# Mutational analysis of a minibinder against membrane glycoprotein lig-1

The target was membrane glycoprotein lig-1 from Amblyomma americanum.

Target sequence: MGNLSALESLDLSFNRLHVVRASWFGARLSGSLRALLLRGNRIASIEDGAFARLYRLFQLDLSQNAIAHLERSMLPGSLFFLDLSDNRLNTLPPSLFDKMVSLRRVYLNGNRLTTLDRGVWSAVWSNPRLGVELHGEGTVLANHLRRHGKSCKSPLWGARC

Starting minibinder sequence: LRVTLKFPFEDDDDDDDDDDDDDDEFTVTFDLDDDDDKLTATPTRRRRRGGRSRRDLRRILKRALKLFKELYKLLKKAQ

In silico complex, binder last:
């Protein structure tokens, strides 16, 4: 009859969700969902491939959760905006942003990034379109680099230290 | 549990071309109170009165409610 069933945005912010499951995003959402907002939950785990069917997802907000581990397989490749601020990340896998050709902004402020693999920095620096927010107030990484004689003062775009 | 769903407006009806692109959206917020199982559904239209879209709004609300009920079953297990 019409395209009235095509959901564009799903906002689940400020609930008490502790896990993201792949079963949430069946076929009825996979072709239409552009924004998924999960800000302010208690998410500590994300099933592998949880967002894999959301091939049109443009914006994913996972800020203000309890995520300590993140793998590339947990993220859709279609993202333009990814907000991971105010979580519990202490490192990132080297391949986290691989093949995310549309990605333009990642917010990582407010985490505990004390060390980053050289491959992670290489991936960020090799993508001139990608801006990564690492404001030092909420991210331990800048302080860690300063303590080890490697100060990074690029708070808004990819860190070039 | 609070869930907000946003849908694009379908303008098959008669469509005066909807003056602004941003006017073509409809949202509904479902809020289910855990204490008494009271479900509140708050539809919000970006604006522009489409006087004759009343029947369309009811169809959208019915579909949104169905989607909410399906999502609720899944999301409840994650809280």
């Amino acid at each position: 009859m019409g395209n009235l069933s095509a959901l564009e945005s799903l906002d689940l912010s400020f609930n008490r969700l502790h896990v993201v499951r792949a079963s949430w995003f069946g076929a009825r959402l996979s072709g239409s969902l552009r924004a998924l907002l999960l800000r302010g939950n208690r998410i500590a785990s994300i099933e592998d491939g949880a967002f894999a069917r959301l091939y049109r997802l443009f914006q994913l907000d996972l800020s203000q959760n309890a995520i300590a581990h993140l793998e590339r397989s947990m993220l859709p490749g279609s993202l333009f905006f990814l907000d991971l601020s105010d979580n519990r990340l202490n490192t990132l896998p080297p391949s986290l942003f691989d093949k995310m050709v549309s990605l333009r902004r990642v917010y990582l402020n407010g985490n505990r990034l004390t060390t980053l693999d050289r491959g992670v920095w290489s991936a960020v620096w090799s993508n001139p379109r990608l801006g990564v927010e690492l404001h030092g107030e909420g991210t331990v990484l800048a302080n860690h680099l300063r303590r080890h004689g490697k100060s990074c003062k690029s708070p808004l775009w990819g860190a070039r230290c | 549990l609070r869930v907000t769903l946003k849908f694009p407006f379908e303008d098959d009806d008669d469509d005066d071309d909807d003056d602004d692109d941003d006017d073509d959206e409809f949202t509904v917020t479902f809020d289910l109170d855990d204490d008494d199982d009271k479900l509140t559904a708050t539809p919000t239209r970006r604006r522009r009165r489409g006087g004759r879209s009343r029947r369309d709004l009811r169809r959208i609300l019915k579909r949104a409610l169905k989607l909410f009920k399906e999502l609720y079953k899944l999301l409840k297990k994650a809280q």

All structures and binding outcomes described here were predicted computationally, and none was measured.

## 1. Variant R63Y/L67F/E70D/K77R

If R63Y/L67F/E70D/K77R were introduced, the prediction indicated, binding would probably be compromised. In the binder helix, Tyr63 lay against target Leu4 instead of Ser5, and Phe67 gained packing with target Leu7 and Leu29. The shorter Asp70 kept the salt bridge to target Arg28, Arg77 had no lasting partner, and binder Ala78 lost a hydrogen bond to target His18. The added hydrophobic contact brought no net benefit, and the starting design was retained.

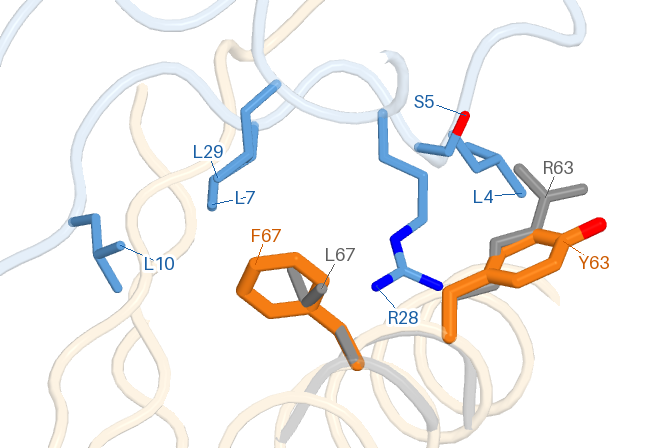
L67F and R63Y near target Leu4, Ser5, Leu7 and Leu29, with old side chains in gray, new ones in orange and target residues in blue. These views use one predicted model apiece and draw its polar contacts as dashes; only those that persist from model to model count as bonds in the text.

## 2. Variant A78M/Q79V

Checked in silico, A78M/Q79V looked like a severe downgrade. At the end of the binder helix, Ala78 had hydrogen-bonded through its backbone to target His18 and rested on Trp24, while binder Gln79 lay against target Arg16 and Leu17. The variant could not be placed reliably on the target. Methionine may have been too large for the alanine site, although the valine could also have contributed.

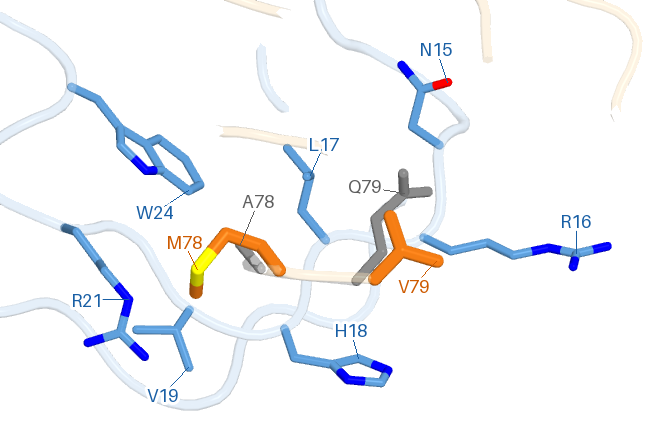
A78M and Q79V beside target Arg16, Leu17, His18 and Trp24.

## 3. Variant L5W/I60W/R63T/L75A

For L5W/I60W/R63T/L75A, the computed verdict was strongly destabilizing for binding. Leu5, in the first binder strand, had contacted target Leu7, and helix residues Ile60 and Arg63 had met target Leu4 and Ser5, respectively. Binder Leu75 had nestled among target Leu12, Leu17 and Trp24. No dependable complex emerged, plausibly because alanine left that hydrophobic patch uncovered or the tryptophans crowded their neighbors.

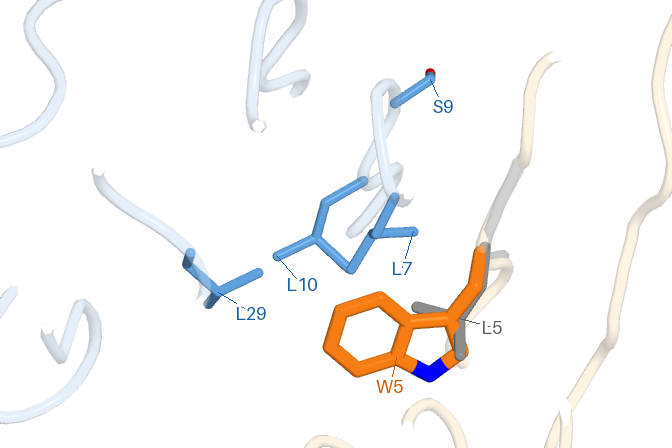
L5W with target Leu7, Ser9, Leu10 and Leu29.

## 4. Variant L1A/E10L

L1A/E10L made predicted binding much weaker. Leu1, at the start of the binder strand, had leaned on target Asn15, whereas binder loop residue Glu10 only grazed the target's N-terminus. The variant's binding mode was uncertain. Alanine offers less packing surface and leucine removes a charge, but such modest contacts did not readily explain so large a loss.

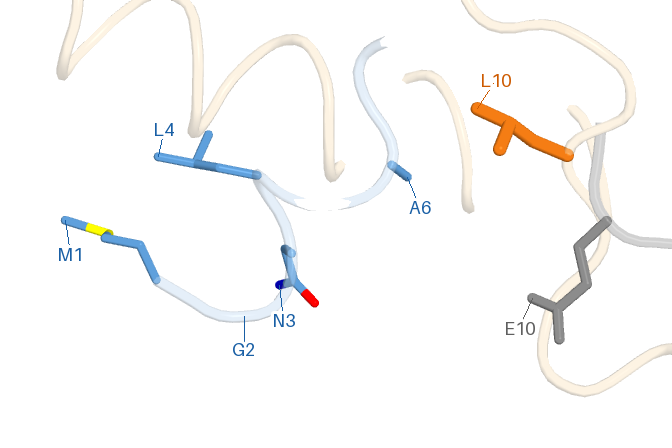
E10L near target Met1, Gly2, Asn3 and Leu4.

## 5. Variant P8K/D34Y

It seemed that P8K/D34Y left predicted affinity about where it was. Binder Lys8 preserved the strand's contact with target Glu8 and added a backbone hydrogen bond to target Ala6, consistent with lysine having the amide hydrogen that proline lacks. In a binder loop, Tyr34 replaced the salt bridge to target Arg16 with packing. Gain and loss may have cancelled, and neither mutation was kept.

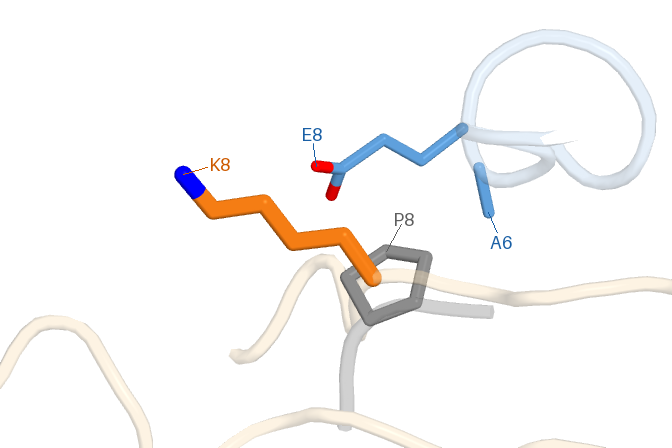
P8K beside target Ala6 and Glu8.

## 6. Variant L5R/K6E/F7H/I60L

For L5R/K6E/F7H/I60L, the modelled interface bound far worse. Binder Leu5 and Phe7 had both covered target Leu7, and the intervening Lys6 had paired its backbone with target Glu8 and Ser9. Binder Ile60 had touched target Leu4. No reliable arrangement was found, perhaps because arginine and histidine put polar groups on the hydrophobic face of the pairing strand.

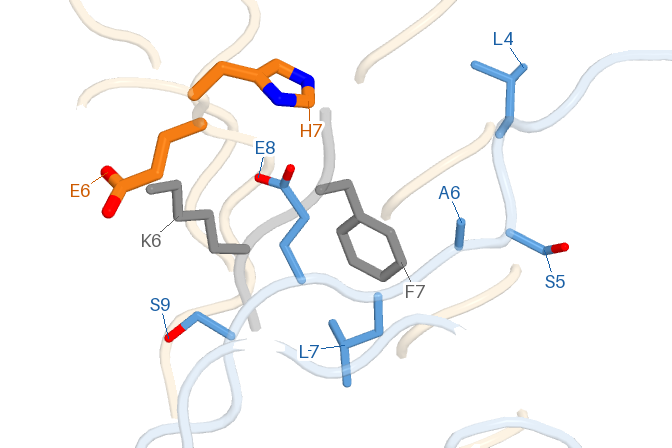
F7H and K6E near target Leu7, Glu8 and Ser9, with the variant laid onto the earlier design's pose.

## 7. Variant L71K/L75Y

Were L71K/L75Y introduced, binding would be expected to suffer greatly. In the binder helix, Leu71 had contacted target Leu10, and Leu75, a turn away, had met target Leu12, Leu17 and Trp24. The prediction gave no trustworthy orientation. Burying a lysine charge or a bulky tyrosine with its hydroxyl against this nonpolar surface was probably costly.

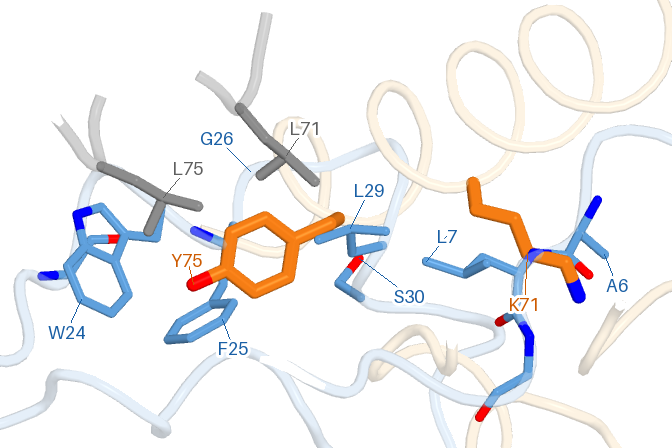
L75Y and L71K, with the variant superimposed on the earlier design's pose and target Leu7, Trp24, Phe25 and Leu29 drawn.

## 8. Variant E10K/G50R

Examined in silico, E10K/G50R appeared to make little difference. Both mutations lay in binder loops. Lys10 gave up the glancing contact of Glu10 with the target's N-terminus, and position 50 had no persistent partner as glycine or arginine. The new positive charges presumably stayed in solvent. The starting design remained the best design so far.

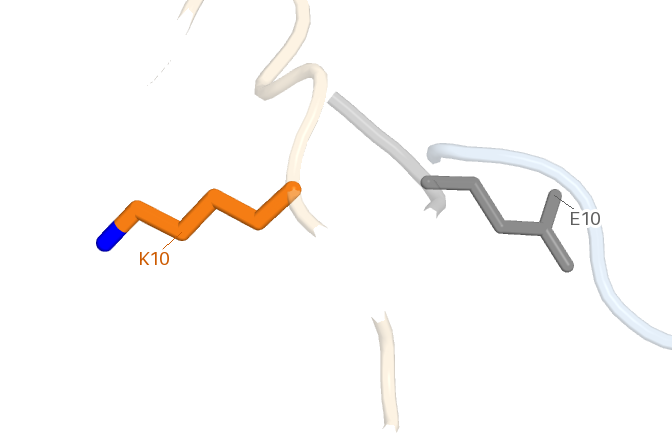
E10K, with the old binder laid onto the new pose and no target residue close enough to be drawn.

## 9. Variant L5T/F7L/E10N/R63M

The change L5T/F7L/E10N/R63M was predicted to be highly destabilizing for binding. Binder Leu5 had met target Leu7, and binder Phe7 had spanned target Ser5, Ala6 and Leu7. Binder Glu10 and Arg63 had lain near the same N-terminal stretch. The new contacts could not be assigned with confidence, but the smaller side chains at positions 5 and 7 may have left the strand underpacked.

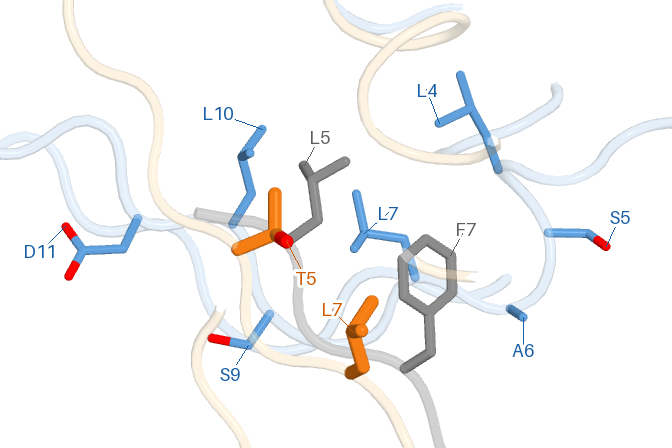
L5T and F7L opposite target Ser5, Ala6, Leu7 and Leu10.

## 10. Variant T4I/L5V/E70K/A78P

T4I/L5V/E70K/A78P made computed binding far weaker, leaving no well-defined complex. Binder Thr4 had paired with target Asp11, and binder Leu5 had contacted target Leu7. In the helix, Lys70 put a positive charge where glutamate had formed a salt bridge with target Arg28. Proline, which disrupts helices, replaced the alanine whose backbone bonded to target His18. Either helix mutation was a plausible cause, but neither was tested alone.

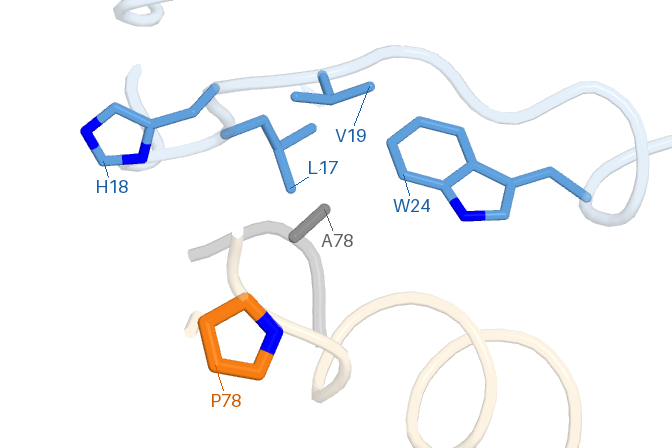
A78P near target Leu17, His18, Val19 and Trp24.

## 11. Variant R63K/L67I/E70W/L75F

R63K/L67I/E70W/L75F appeared to leave predicted affinity much lower. Along the binder helix, Trp70 traded the salt bridge for packing against target Leu4, Arg28 and Leu29. Ile67 reached target Leu4 and Leu7, Lys63 left target Ser5, and Phe75 retained the partners of Leu75. Elsewhere, binder Pro8 and Ile60 lost their packing, and Ala78 lost a hydrogen bond to target His18. The larger aromatic rings may have disturbed the fit, in addition to the cost of losing a charge pair.

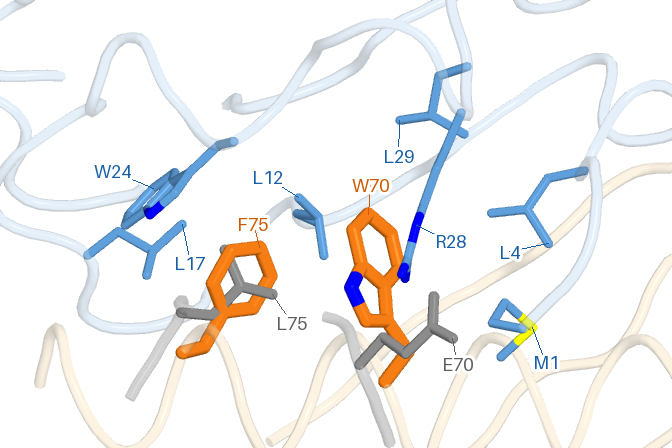
L75F and E70W with target Leu12, Leu17, Trp24 and Arg28.

## 12. Variant P8R/D17P

For P8R/D17P, the interface was predicted to bind better. Binder Arg8 stayed against target Glu8 and added a backbone hydrogen bond to target Ala6, while loop position 17 remained without a steady partner. Binder Glu10 now paired with the backbone of target Leu4, and binder Arg63 bonded to that of target Ser5. Packing of binder Ile60 against target Leu4 was lost, as was a hydrogen bond from Ala78 to target His18.

Replacing Pro8 probably extended the strand pairing. Lysine had formed the same bond to target Ala6 without a net gain, although alongside D34Y, so arginine itself or Pro17 may also have mattered. This variant became the best design so far.

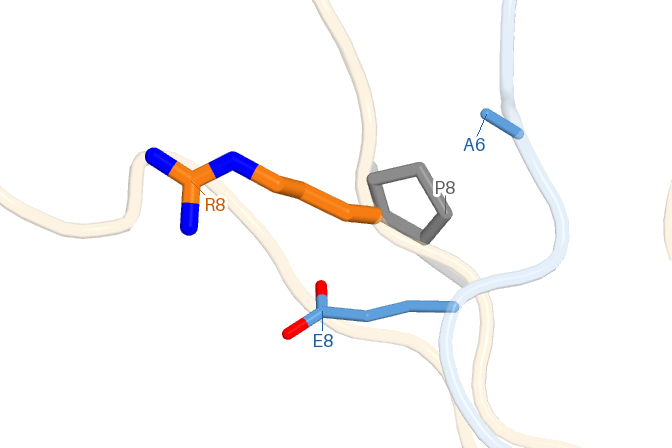
P8R beside target Ala6 and Glu8.

## 13. Variant V3R/E10V/I60S/L75F

If V3R/E10V/I60S/L75F were added, binding would probably be severely compromised, according to the prediction. Binder Val3 and Leu75 had converged on target Leu12 from strand and helix. Binder Glu10 had paired with target Leu4, and Ile60 had only brushed target Ser5. No credible placement resulted, possibly because a charged arginine and a larger phenylalanine entered the same hydrophobic cluster.

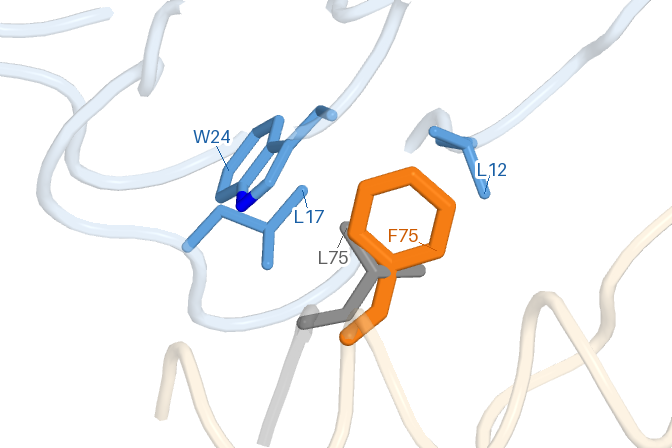
L75F among target Leu12, Leu17 and Trp24.

## 14. Variant L67I/Q79I

Assessed in silico, L67I/Q79I looked about level with the best design so far. Binder Ile67 kept contact with target Arg28 but released Leu29, while binder Leu71 picked up target Leu29 and Trp24. The terminal Ile79 still lay against target Arg16, without glutamine's hydrogen bond to that backbone or its contact with target Leu17. Binder Ala78 regained a hydrogen bond to target His18, whereas Glu10 lost its bond to target Leu4. These exchanges apparently balanced, and the variant was not carried forward.

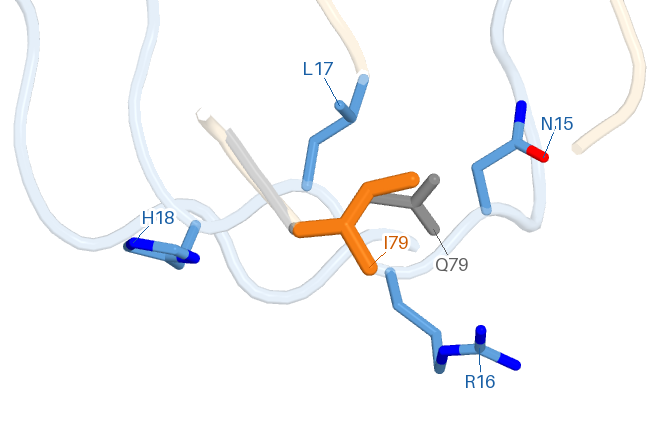
Q79I near target Asn15, Arg16, Leu17 and His18.

## 15. Variant L1Y/D34I/E70D/L75F

The computed verdict on L1Y/D34I/E70D/L75F was a large destabilization of binding. Binder Tyr1, Asp70 and Phe75 kept their predecessors' partners, but Ile34 abolished the salt bridge to target Arg16. Hydrogen bonds from binder Glu10 and Arg63 to target Leu4 and Ser5 also disappeared, despite new packing nearby by binder Phe9 and Leu67. D34Y had removed the same salt bridge in a neutral variant, suggesting that this loss was not the whole explanation.

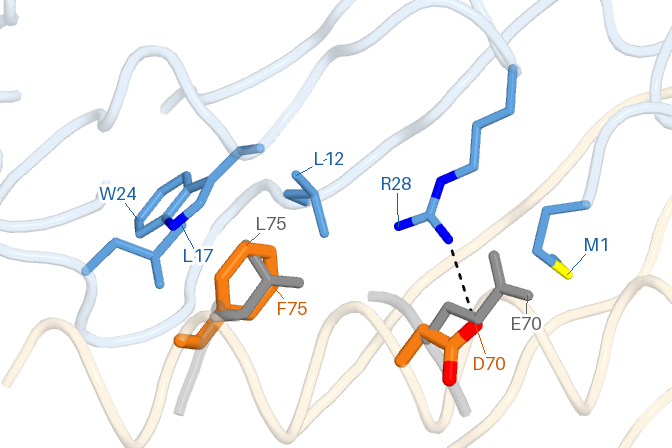
L75F and E70D with target Leu12, Leu17, Trp24 and Arg28.

## 16. Variant T4I/D11A/R63Q/L67I

T4I/D11A/R63Q/L67I made predicted binding stronger. Binder Ile4 kept the backbone hydrogen bond to target Asp11 and added packing against it, while binder loop position 11 had no stable contact before or after. Gln63 gave up the hydrogen bonds to target Ser5, Ile67 retained target Arg28 but not Leu29, and binder Leu71 gained contact with target Trp24.

Isoleucine suits a strand and offers more nonpolar surface than threonine, which may have helped. It could not be credited alone, however, and had not rescued variant 10. All four mutations were carried forward into the new best design so far.

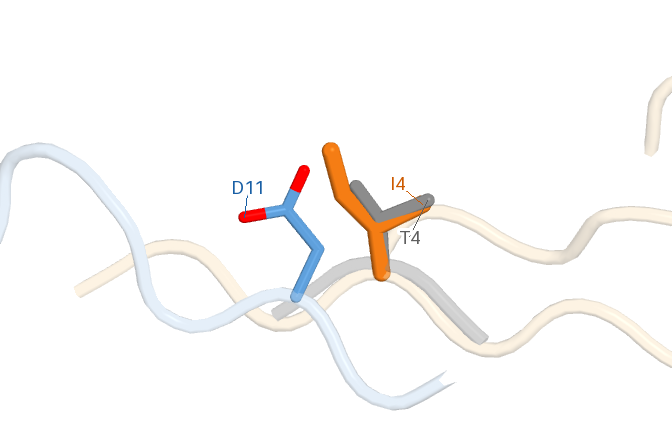
T4I beside target Asp11.

## 17. Variant L5M/D56Q/I60V/K66A

It seemed that L5M/D56Q/I60V/K66A left modelled affinity essentially unchanged. Binder Met5, flexible and similar in size to leucine, maintained contact with target Leu7. In the helix, Gln56 lost a marginal contact with target Leu4, and Val60 drew back from target Ser5, which gained a hydrogen bond from binder Gln63. Ala66 removed a like charge beside target Arg28 but also gave up packing there, perhaps offsetting the benefit. These mutations were not retained.

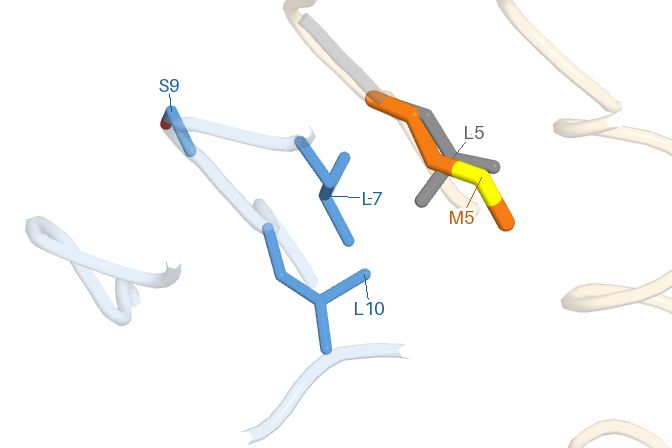
L5M with target Leu7, Ser9 and Leu10.

## Final design

The best design overall was variant 16, which carried T4I/P8R/D11A/D17P/R63Q/L67I relative to the start. It was predicted to bind better than the starting design, with a confidently modelled interface.

Final sequence: LRVILKFRFEADDDDDPDDDDDDDEFTVTFDLDDDDDKLTATPTRRRRRGGRSRRDLRRILKQALKIFKELYKLLKKAQ

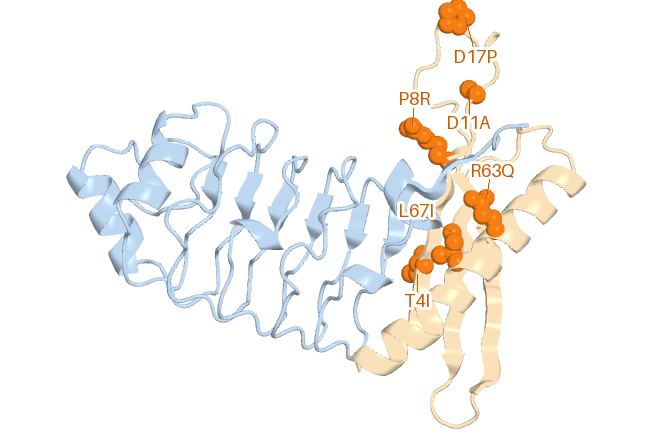
The whole final complex, with the target in pale blue, the binder in pale orange and side chains that differ from the start as orange spheres.

## What the target wants from a binder

The predictions favored a binder strand paired, backbone to backbone, along target Leu4 to Asp11. Hydrophobic side chains supported it, with binder Val3 on target Leu12 and binder Leu5 and Phe7 on target Leu7. Position 5 tolerated methionine, whereas smaller, charged or much bulkier residues appeared only in far poorer variants. The preferred strand had isoleucine at position 4 and arginine instead of proline at position 8, where it formed a salt bridge with target Glu8 in the final model.

On the binder helix, the predictions favored leucines at 71, 74 and 75 over the patch formed by target Leu10, Leu12, Leu17 and Trp24, and a small alanine at 78 beside target His18. Acidic binder residues Glu70 and Asp34 complemented target Arg28 and Arg16, respectively. Every variant that altered binder Phe7, Glu70, Leu75 or Ala78 fared worse, although always with other mutations present. The predictions therefore argued against adding charge to the hydrophobic contacts, placing aromatic rings at position 75 or replacing Glu70, and favored extending the strand pairing while preserving the close fit of the helix.